The target was acyl carrier protein from Bacteroidota.

Target sequence: MTREEIIAKVNSVLAEEFEVEESVITPDAIVKDALALDSLSLVDLVALIQYTYKIKIPAEDLPKIKTFNDLYDYIEAHL

Starting minibinder sequence: SEAELVASLEVLIRALGVFVYAHVEEVRRGGLSEEEARRIRRELKRVGYMAYYVITRGVSDEEASRRLKRRLERVMDML

This is the structural model for those sequences.
């Protein structure tokens, strides 16, 4: 799966599931802020990503994922 | 215990399958507005994402984990 394909898929899934416009999902935007996440909805995000890409995201890796670019990089590295 | 968790997950996934099947049939019959259908689909998907999350973090037995994930994925594919 190419990085471009990863980006297109995750942005579409996130926009639908968190009911945001895809325009707020930009590479440098802060994931937590753009999706209006709190502690509980952060778990929803992790669950969604793990299911979508069939990967595991250990709790110690969560602080490393701040921007959408960080998320794309993480997915690309763990496929 | 992990055995109890696995048994509970099997029950949960079976129950989710019943709800998913019922929802898909109701949509096919034209019994829901498009907005209602999308809302319920999203709620059912979130249950599935959470089940996958729990399997990933709570089931260390690889064979049991794979079995549960396959069953869950078959249910989710109906959505």
């Amino acid at each position: 799966m190419t990085r471009e394909e990863i980006i297109a898929k995750v942005n579409s899934v996130l926009a639908e599931e968190f009911e945001v416009e895809e325009s707020v999902i930009t590479p440098d935007a802060i994931v937590k802020d753009a999706l209006a996440l709190d502690s509980l909805s952060l778990v929803d995000l992790v669950a969604l990503i793990q299911y979508t890409y069939k990967i595991k995201i250990p709790a110690e890796d969560l602080p490393k994922i701040k921007t959408f670019n960080d998320l794309y990089d993480y997915i690309e590295a763990h496929l | 215990s992990e055995a109890e968790l696995v048994a509970s997950l099997e029950v949960l996934i079976r129950a989710l399958g019943v709800f998913v099947y019922a929802h898909v049939e109701e949509v096919r019959r034209g019994g829901l507005s498009e907005e209602e259908a999308r809302r319920i689909r999203r709620e059912l998907k979130r249950v599935g994402y959470m089940a996958y999350y729990v399997i990933t973090r709570g089931v260390s037995d690889e064979e049991a984990s794979r079995r549960l994930k396959r069953r869950l994925e078959r249910v989710m594919d109906m959505l």

All structures and binding effects described here were predicted by computation, and none was measured.

## Variant 1: R41G and R46F

Two arginines on the binder's second helix were replaced. Arg41 had formed a salt bridge with target Glu16, while Arg46 had paired with target Glu17 and Asp44 and hydrogen-bonded to the Glu17 backbone.

The variant was predicted to bind far worse, so the starting design remained the baseline. It could not be placed reliably on the target. Losing two positive charges beside an acidic patch was a plausible cause, and glycine may also have weakened the helix.

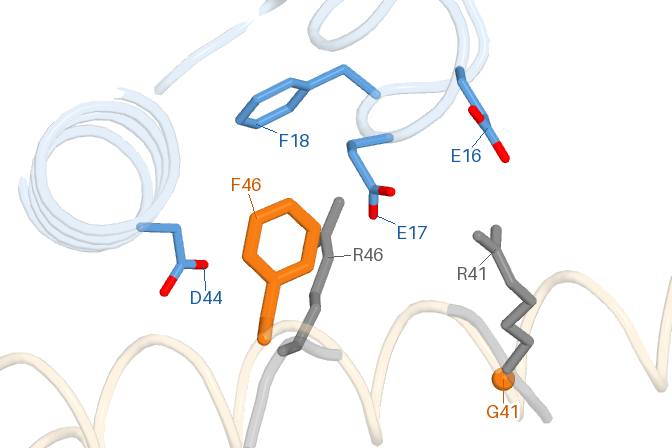
R46F and R41G, with old side chains in gray, new ones in orange, and target Glu16, Glu17, Phe18 and Asp44 in blue. Throughout, dashed lines are the polar contacts of just the one model drawn; some don't hold up in repeat predictions, and the text doesn't count them.

## Variant 2: Y52W and T56I

Farther along the same helix, binder Tyr52 had rested against target Gln50, Tyr51 and Lys54, and binder Thr56 against target Lys56.

The pair made a better predicted binder and became the baseline. Trp52 kept the tyrosine's partners, while Ile56 reached target Gln50 as well as Lys56. A broader ring and a more hydrophobic neighbor probably buried more surface, though their contributions could not be separated.

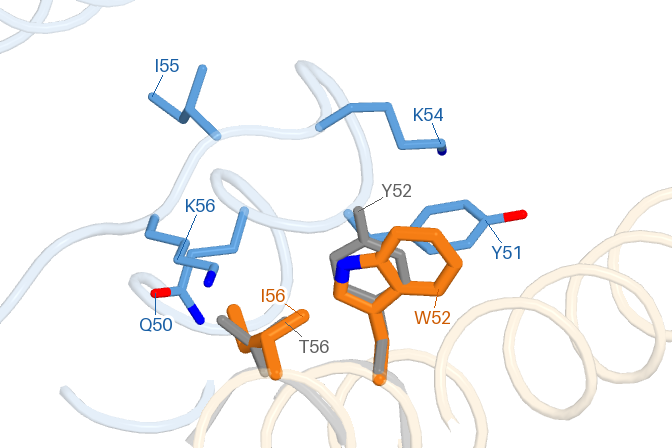
Y52W and T56I beside target Gln50, Tyr51, Lys54, Ile55 and Lys56.

## Variant 3: Y49S

In the baseline, binder Tyr49 lay in the middle of the interface, against target Ala47, Leu48 and Tyr51.

Shrinking it to serine was predicted to be harmless but no improvement, and the baseline stayed. Ser49 had no lasting contact with the target, and the binder adopted a different pose. That rearrangement may have made up for the missing ring.

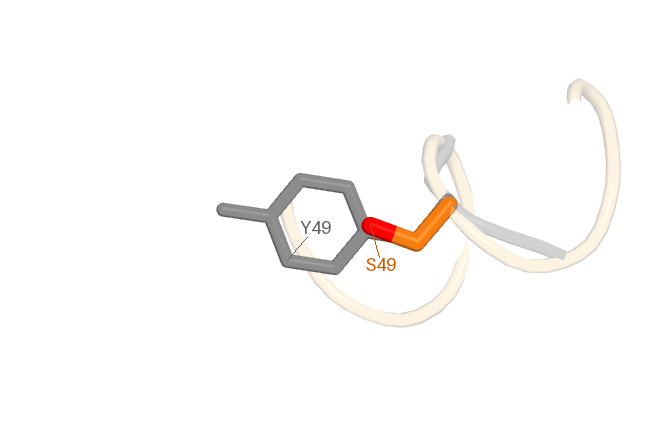
Y49S, with the old binder laid onto the new pose and no target residue near enough to draw.

## Variant 4: Y49R and W52Y

Both mutated binder residues had touched target Tyr51. Tyr49 had also contacted target Ala47 and Leu48, and Trp52 had contacted Gln50 and Lys54.

This combination was inferior by the score and was dropped. Arg49 retained the tyrosine's partners and added a salt bridge to target Glu17, while Tyr52 touched the same residues as the tryptophan. The contacts did not explain the decline, although the smaller ring at position 52 may have covered less surface.

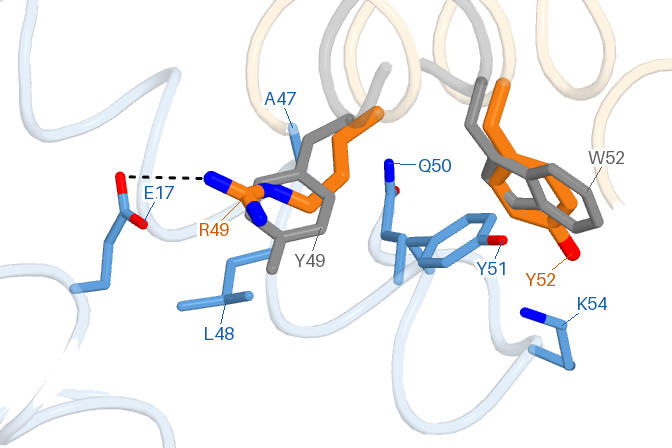
Y49R and W52Y among target Glu17, Ala47, Leu48, Gln50, Tyr51 and Lys54.

## Variant 5: M50I and W52D

Binder Met50, also on the second helix, had leaned on target Val43, and binder Trp52 on target Gln50, Tyr51 and Lys54.

The result was a far poorer predicted binder, with no trustworthy placement, and it was discarded. Putting a small, negative aspartate in place of a large ring likely cost packing and invited repulsion from an acidic target. The isoleucine could have contributed too.

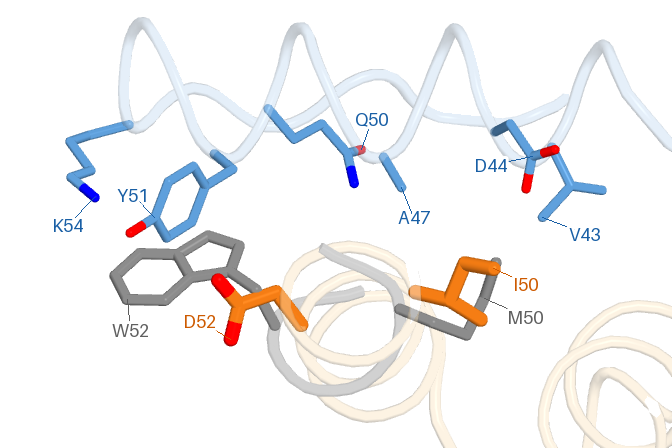
W52D and M50I with target Val43, Asp44, Ala47, Gln50, Tyr51 and Lys54.

## Variant 6: R42L

Binder Arg42 had lain against target Glu17 and Glu19, forming a salt bridge with the latter.

With leucine there, the design was predicted to bind about as well, and the baseline kept its arginine. Leu42 found no consistent partner, and the binder sat differently on the target. The salt bridge seemed dispensable in this design, perhaps because another pose was available.

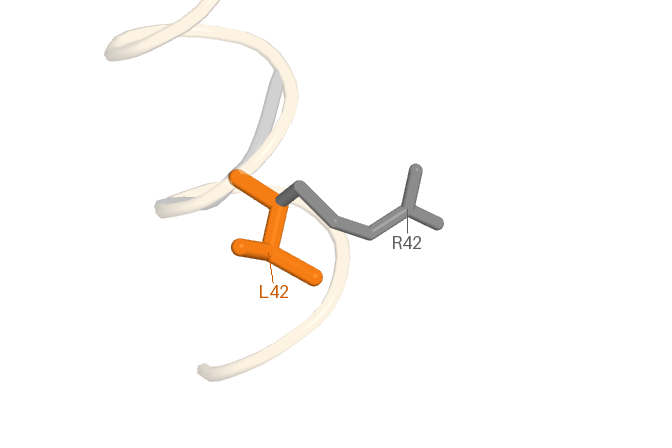
R42L, with the old binder superimposed on the new pose and no target residue within drawing distance.

## Variant 7: Y49H

Histidine put a smaller, more polar ring where binder Tyr49 had met target Ala47, Leu48 and Tyr51.

The mutation was roughly neutral by the score and was not adopted. Like serine, histidine made no stable target contact and came with a changed pose. Neither variant therefore showed that the original pose could do without tyrosine.

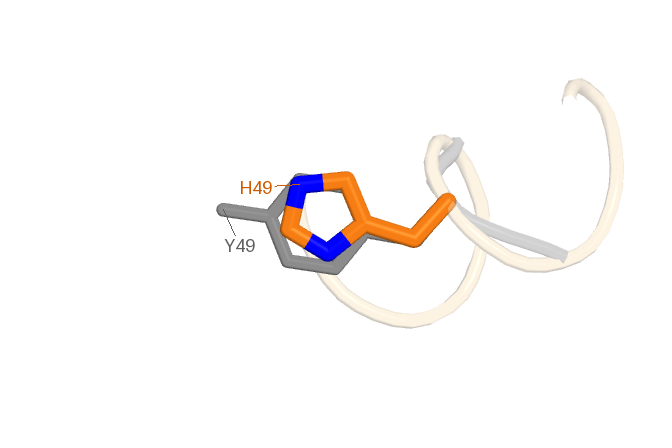
Y49H, with the old binder overlaid on the new pose and no target residue close enough to show.

## Variant 8: R41N and E73Q

Two charged binder residues became neutral amides. Arg41 had formed a salt bridge with target Glu16, and Glu73, on the third helix, had formed one with target Lys54.

The variant was predicted to bind worse and was set aside. Neither new residue held a steady contact, and the pose shifted. The two bridges may have helped orient the binder, but neither was tested alone.

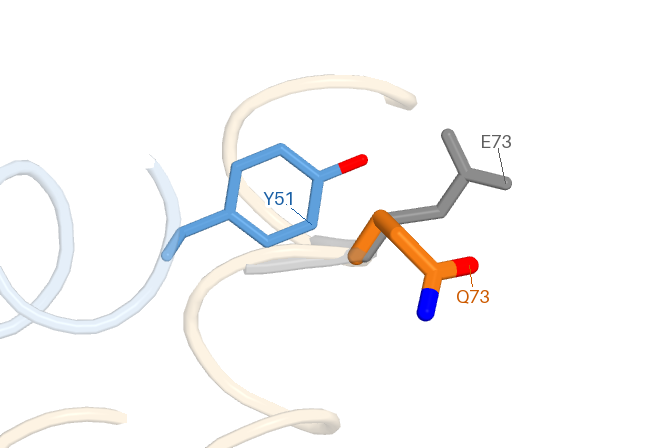
E73Q near target Tyr51, with the old binder laid onto the new pose.

## Variant 9: M50Y

Tyrosine replaced binder Met50, whose flexible side chain had touched target Val43.

The mutation was predicted to be helpful and joined the baseline. Tyr50 lay against target Asp44 and hydrogen-bonded to it, while binder Arg46 lost its salt bridge to that residue. A ring tipped with a hydroxyl apparently suited this spot, offering both a packing surface and a hydrogen-bond donor for the carboxylate.

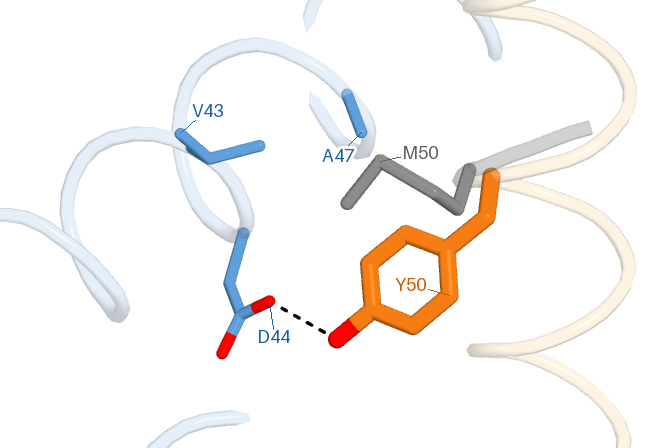
M50Y beside target Val43, Asp44 and Ala47.

## Variant 10: Y50I and I56L

The binder's new Tyr50 had engaged target Asp44, while its Ile56 had contacted target Gln50 and Lys56.

Changing both gave a poorer predicted binder, and the baseline stood. Ile50 only grazed target Val43, Asp44 and Ala47, and Leu56 kept Gln50 but lost Lys56. Isoleucine's short reach and lack of a side-chain donor offered a likely explanation, alongside the reduced packing at position 56.

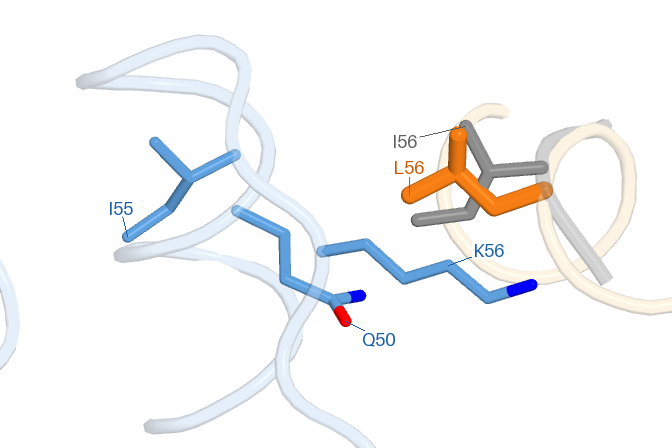
I56L with target Gln50, Ile55 and Lys56.

## Variant 11: R46W

Binder Arg46 still had a salt bridge to target Glu17 and a hydrogen bond to its backbone when it was exchanged for tryptophan.

This variant was superior by the score and became the baseline. Trp46 hydrogen-bonded to target Glu17 and nestled against Glu17, Phe18, Asp44 and Leu48. Binder Tyr49 also regained a hydrogen bond to target Glu17, and binder Tyr53 picked up target Val43.

The indole probably suited a patch that mixed acidic and hydrophobic groups, since it could donate a hydrogen bond while covering nonpolar surface. Phenylalanine in variant 1 had lacked that donor, but it had also come with R41G.

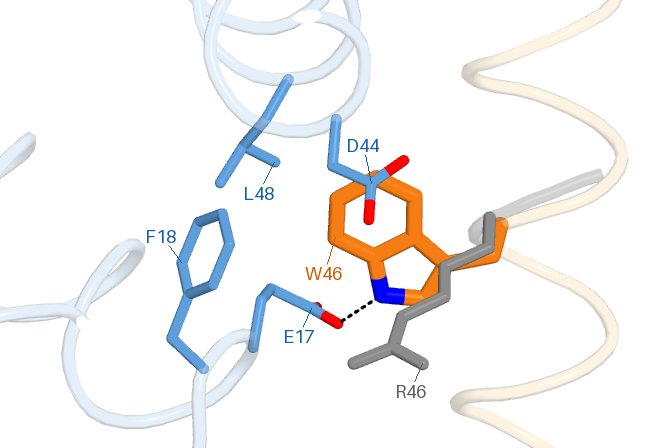
R46W among target Glu17, Phe18, Asp44 and Leu48.

## Variant 12: R41W and K45Y

Aromatic residues replaced two more of the binder's positive charges. Arg41 had formed a salt bridge with target Glu16, and Lys45, one helical turn away, with both Glu16 and Glu17.

The pair was predicted to be very harmful and was not kept. No reliable pose emerged, so there were no new contacts to interpret. This edge of the site may have depended on charge pairing that neutral rings could not supply.

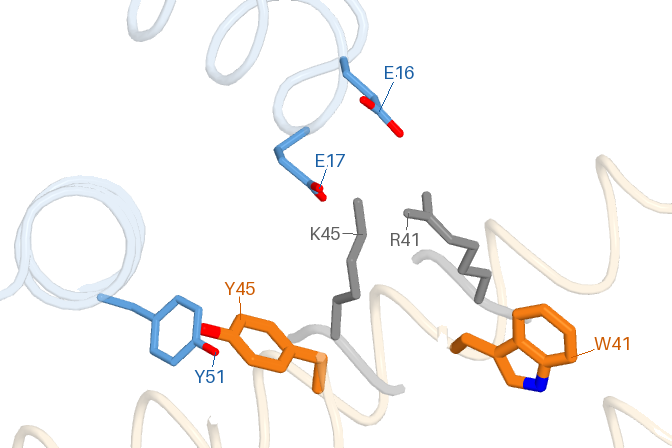
K45Y and R41W near target Glu16, Glu17 and Tyr51, with the variant laid onto the earlier design's pose.

## Variant 13: I56T and R57L

At the end of the second helix, binder Ile56 had touched target Gln50 and Lys56, and binder Arg57 had hydrogen-bonded to the backbone of target Ile57.

The variant was predicted to bind better, and both mutations were carried forward. Thr56 kept the isoleucine's partners, Leu57 settled against target Lys56, and binder Trp52 gained a hydrogen bond to the backbone of target Gln50. Meanwhile, binder Arg42 lost its salt bridge to target Glu19, and binder Glu73 its packing against target Lys54.

Leucine against the lysine's hydrocarbon stem may have helped seat the helix, though neither mutation was isolated. The return to threonine also hinted that Trp52 had mattered more than Ile56 in variant 2.

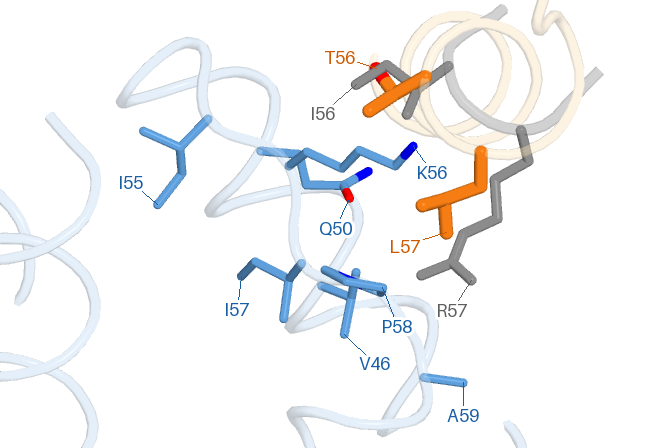
I56T and R57L with target residues including Val46, Gln50, Lys56, Ile57 and Pro58.

## Variant 14: W46R and Y50M

Two binder positions reverted to their starting residues. Trp46 had hydrogen-bonded to target Glu17 and covered Glu17 and Asp44, while Tyr50 had hydrogen-bonded to target Asp44 and covered Asp44 and Ala47.

The reversion was far inferior by the score, so both rings stayed. Arg46 bound target Asp44 and the Glu17 backbone, and Met50 returned to target Val43. Binder Arg42 moved its salt bridge from target Glu17 to Glu19, and both it and binder Tyr49 lost hydrogen bonds to Glu17. In agreement with variants 9 and 11, the rings seemed to serve this patch better, perhaps partly by supporting their neighbors' contacts.

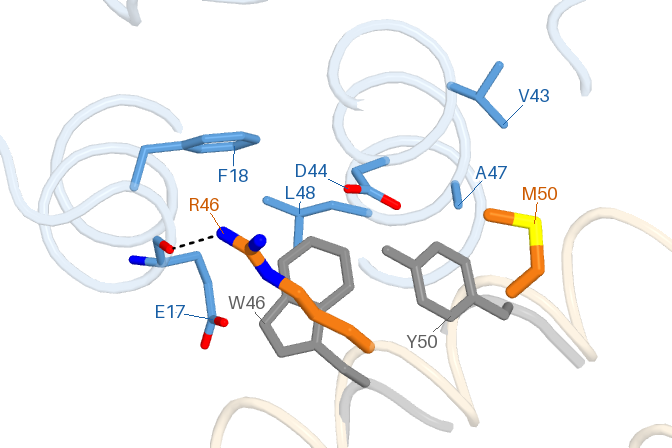
W46R and Y50M with target Glu17, Phe18, Val43, Asp44, Ala47 and Leu48.

## Variant 15: T56Y

Tyrosine added an aromatic ring where binder Thr56 had met target Gln50 and Lys56.

The mutation was predicted to be harmful, and threonine was retained. Tyr56 kept both partners, and binder Tyr53 and Glu73 gained contacts with target Gln50 and Lys54, respectively. However, binder Trp52 lost its hydrogen bond to the target backbone, and binder Leu57 came away from target Lys56. The bulky ring probably disturbed the fit of its neighbors.

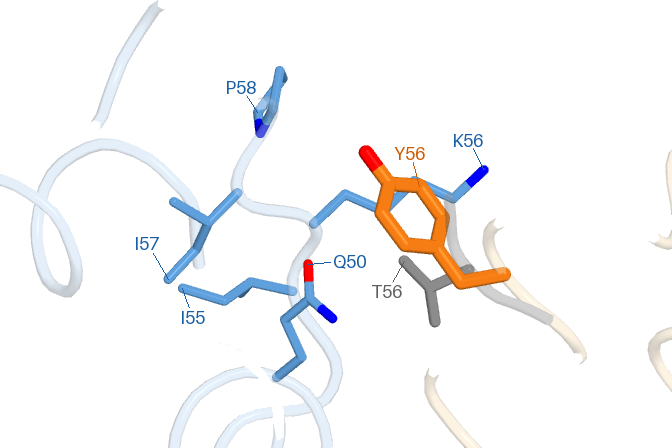
T56Y beside target Gln50, Ile55, Lys56, Ile57 and Pro58.

## Variant 16: R42H

In this baseline, binder Arg42 held target Glu17 through a salt bridge and a backbone hydrogen bond, and it also rested against target Glu19.

Histidine made a far poorer predicted binder and was not adopted. His42 touched Glu17 and hydrogen-bonded to its side chain and backbone, but formed no salt bridge. Binder Trp46 lost its hydrogen bond to target Glu17, and binder Thr56 lost target Gln50, although new packing appeared at target Phe18, Val43 and Lys54.

A mostly neutral histidine likely weakened the network around Glu17. Leucine had been tolerated here in variant 6, but in an earlier design that shifted to another pose.

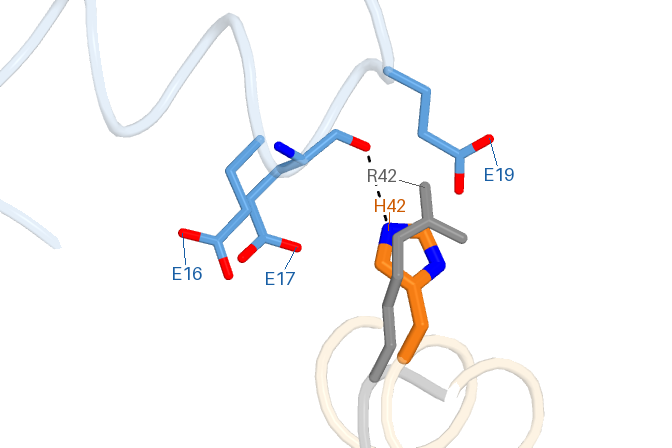
R42H with target Glu16, Glu17 and Glu19.

## The final design

The best design was variant 13, which was predicted to bind far better than the start and had a confidently modelled interface. It carried R46W, M50Y, Y52W and R57L, with position 56 back at its original threonine.

Final sequence: SEAELVASLEVLIRALGVFVYAHVEEVRRGGLSEEEARRIRRELKWVGYYAWYVITLGVSDEEASRRLKRRLERVMDML

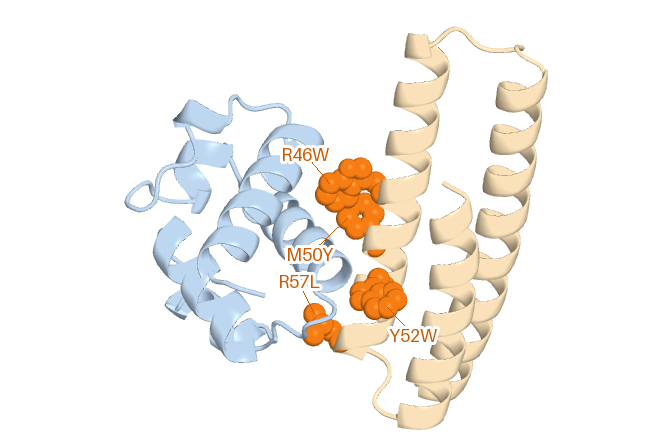
The whole final complex, with the target in pale blue, the binder in pale orange, and side chains that differ from the start as orange spheres.

## What this target wanted from a binder

The predictions favored a helix with an aromatic face that could also donate hydrogen bonds. The clearest evidence was for binder Trp46 at target Glu17 and binder Tyr50 at target Asp44, each predicted to help as a single mutation. Binder Trp52, against target Gln50, Tyr51 and Lys54, was favored too, but was only tested in pairs. Binder Tyr49, Tyr53 and Met76 completed the packing along target Val43 to Tyr51, although position 49 tolerated smaller residues through a change of pose.

At one end of that face, the predictions favored positive charge, with binder Arg42 and Lys45 meeting target Glu17. Binder Arg41 was not a final contact, yet every paired change that removed it fared worse. At the other end, they favored a compact residue at binder position 56 alongside a hydrophobic Leu57.

The changes to avoid, by these predictions, were stripping charge from the binder's basic end, putting a bulky ring at position 56, and giving up the hydrogen-bonding rings at positions 46, 50 and 52.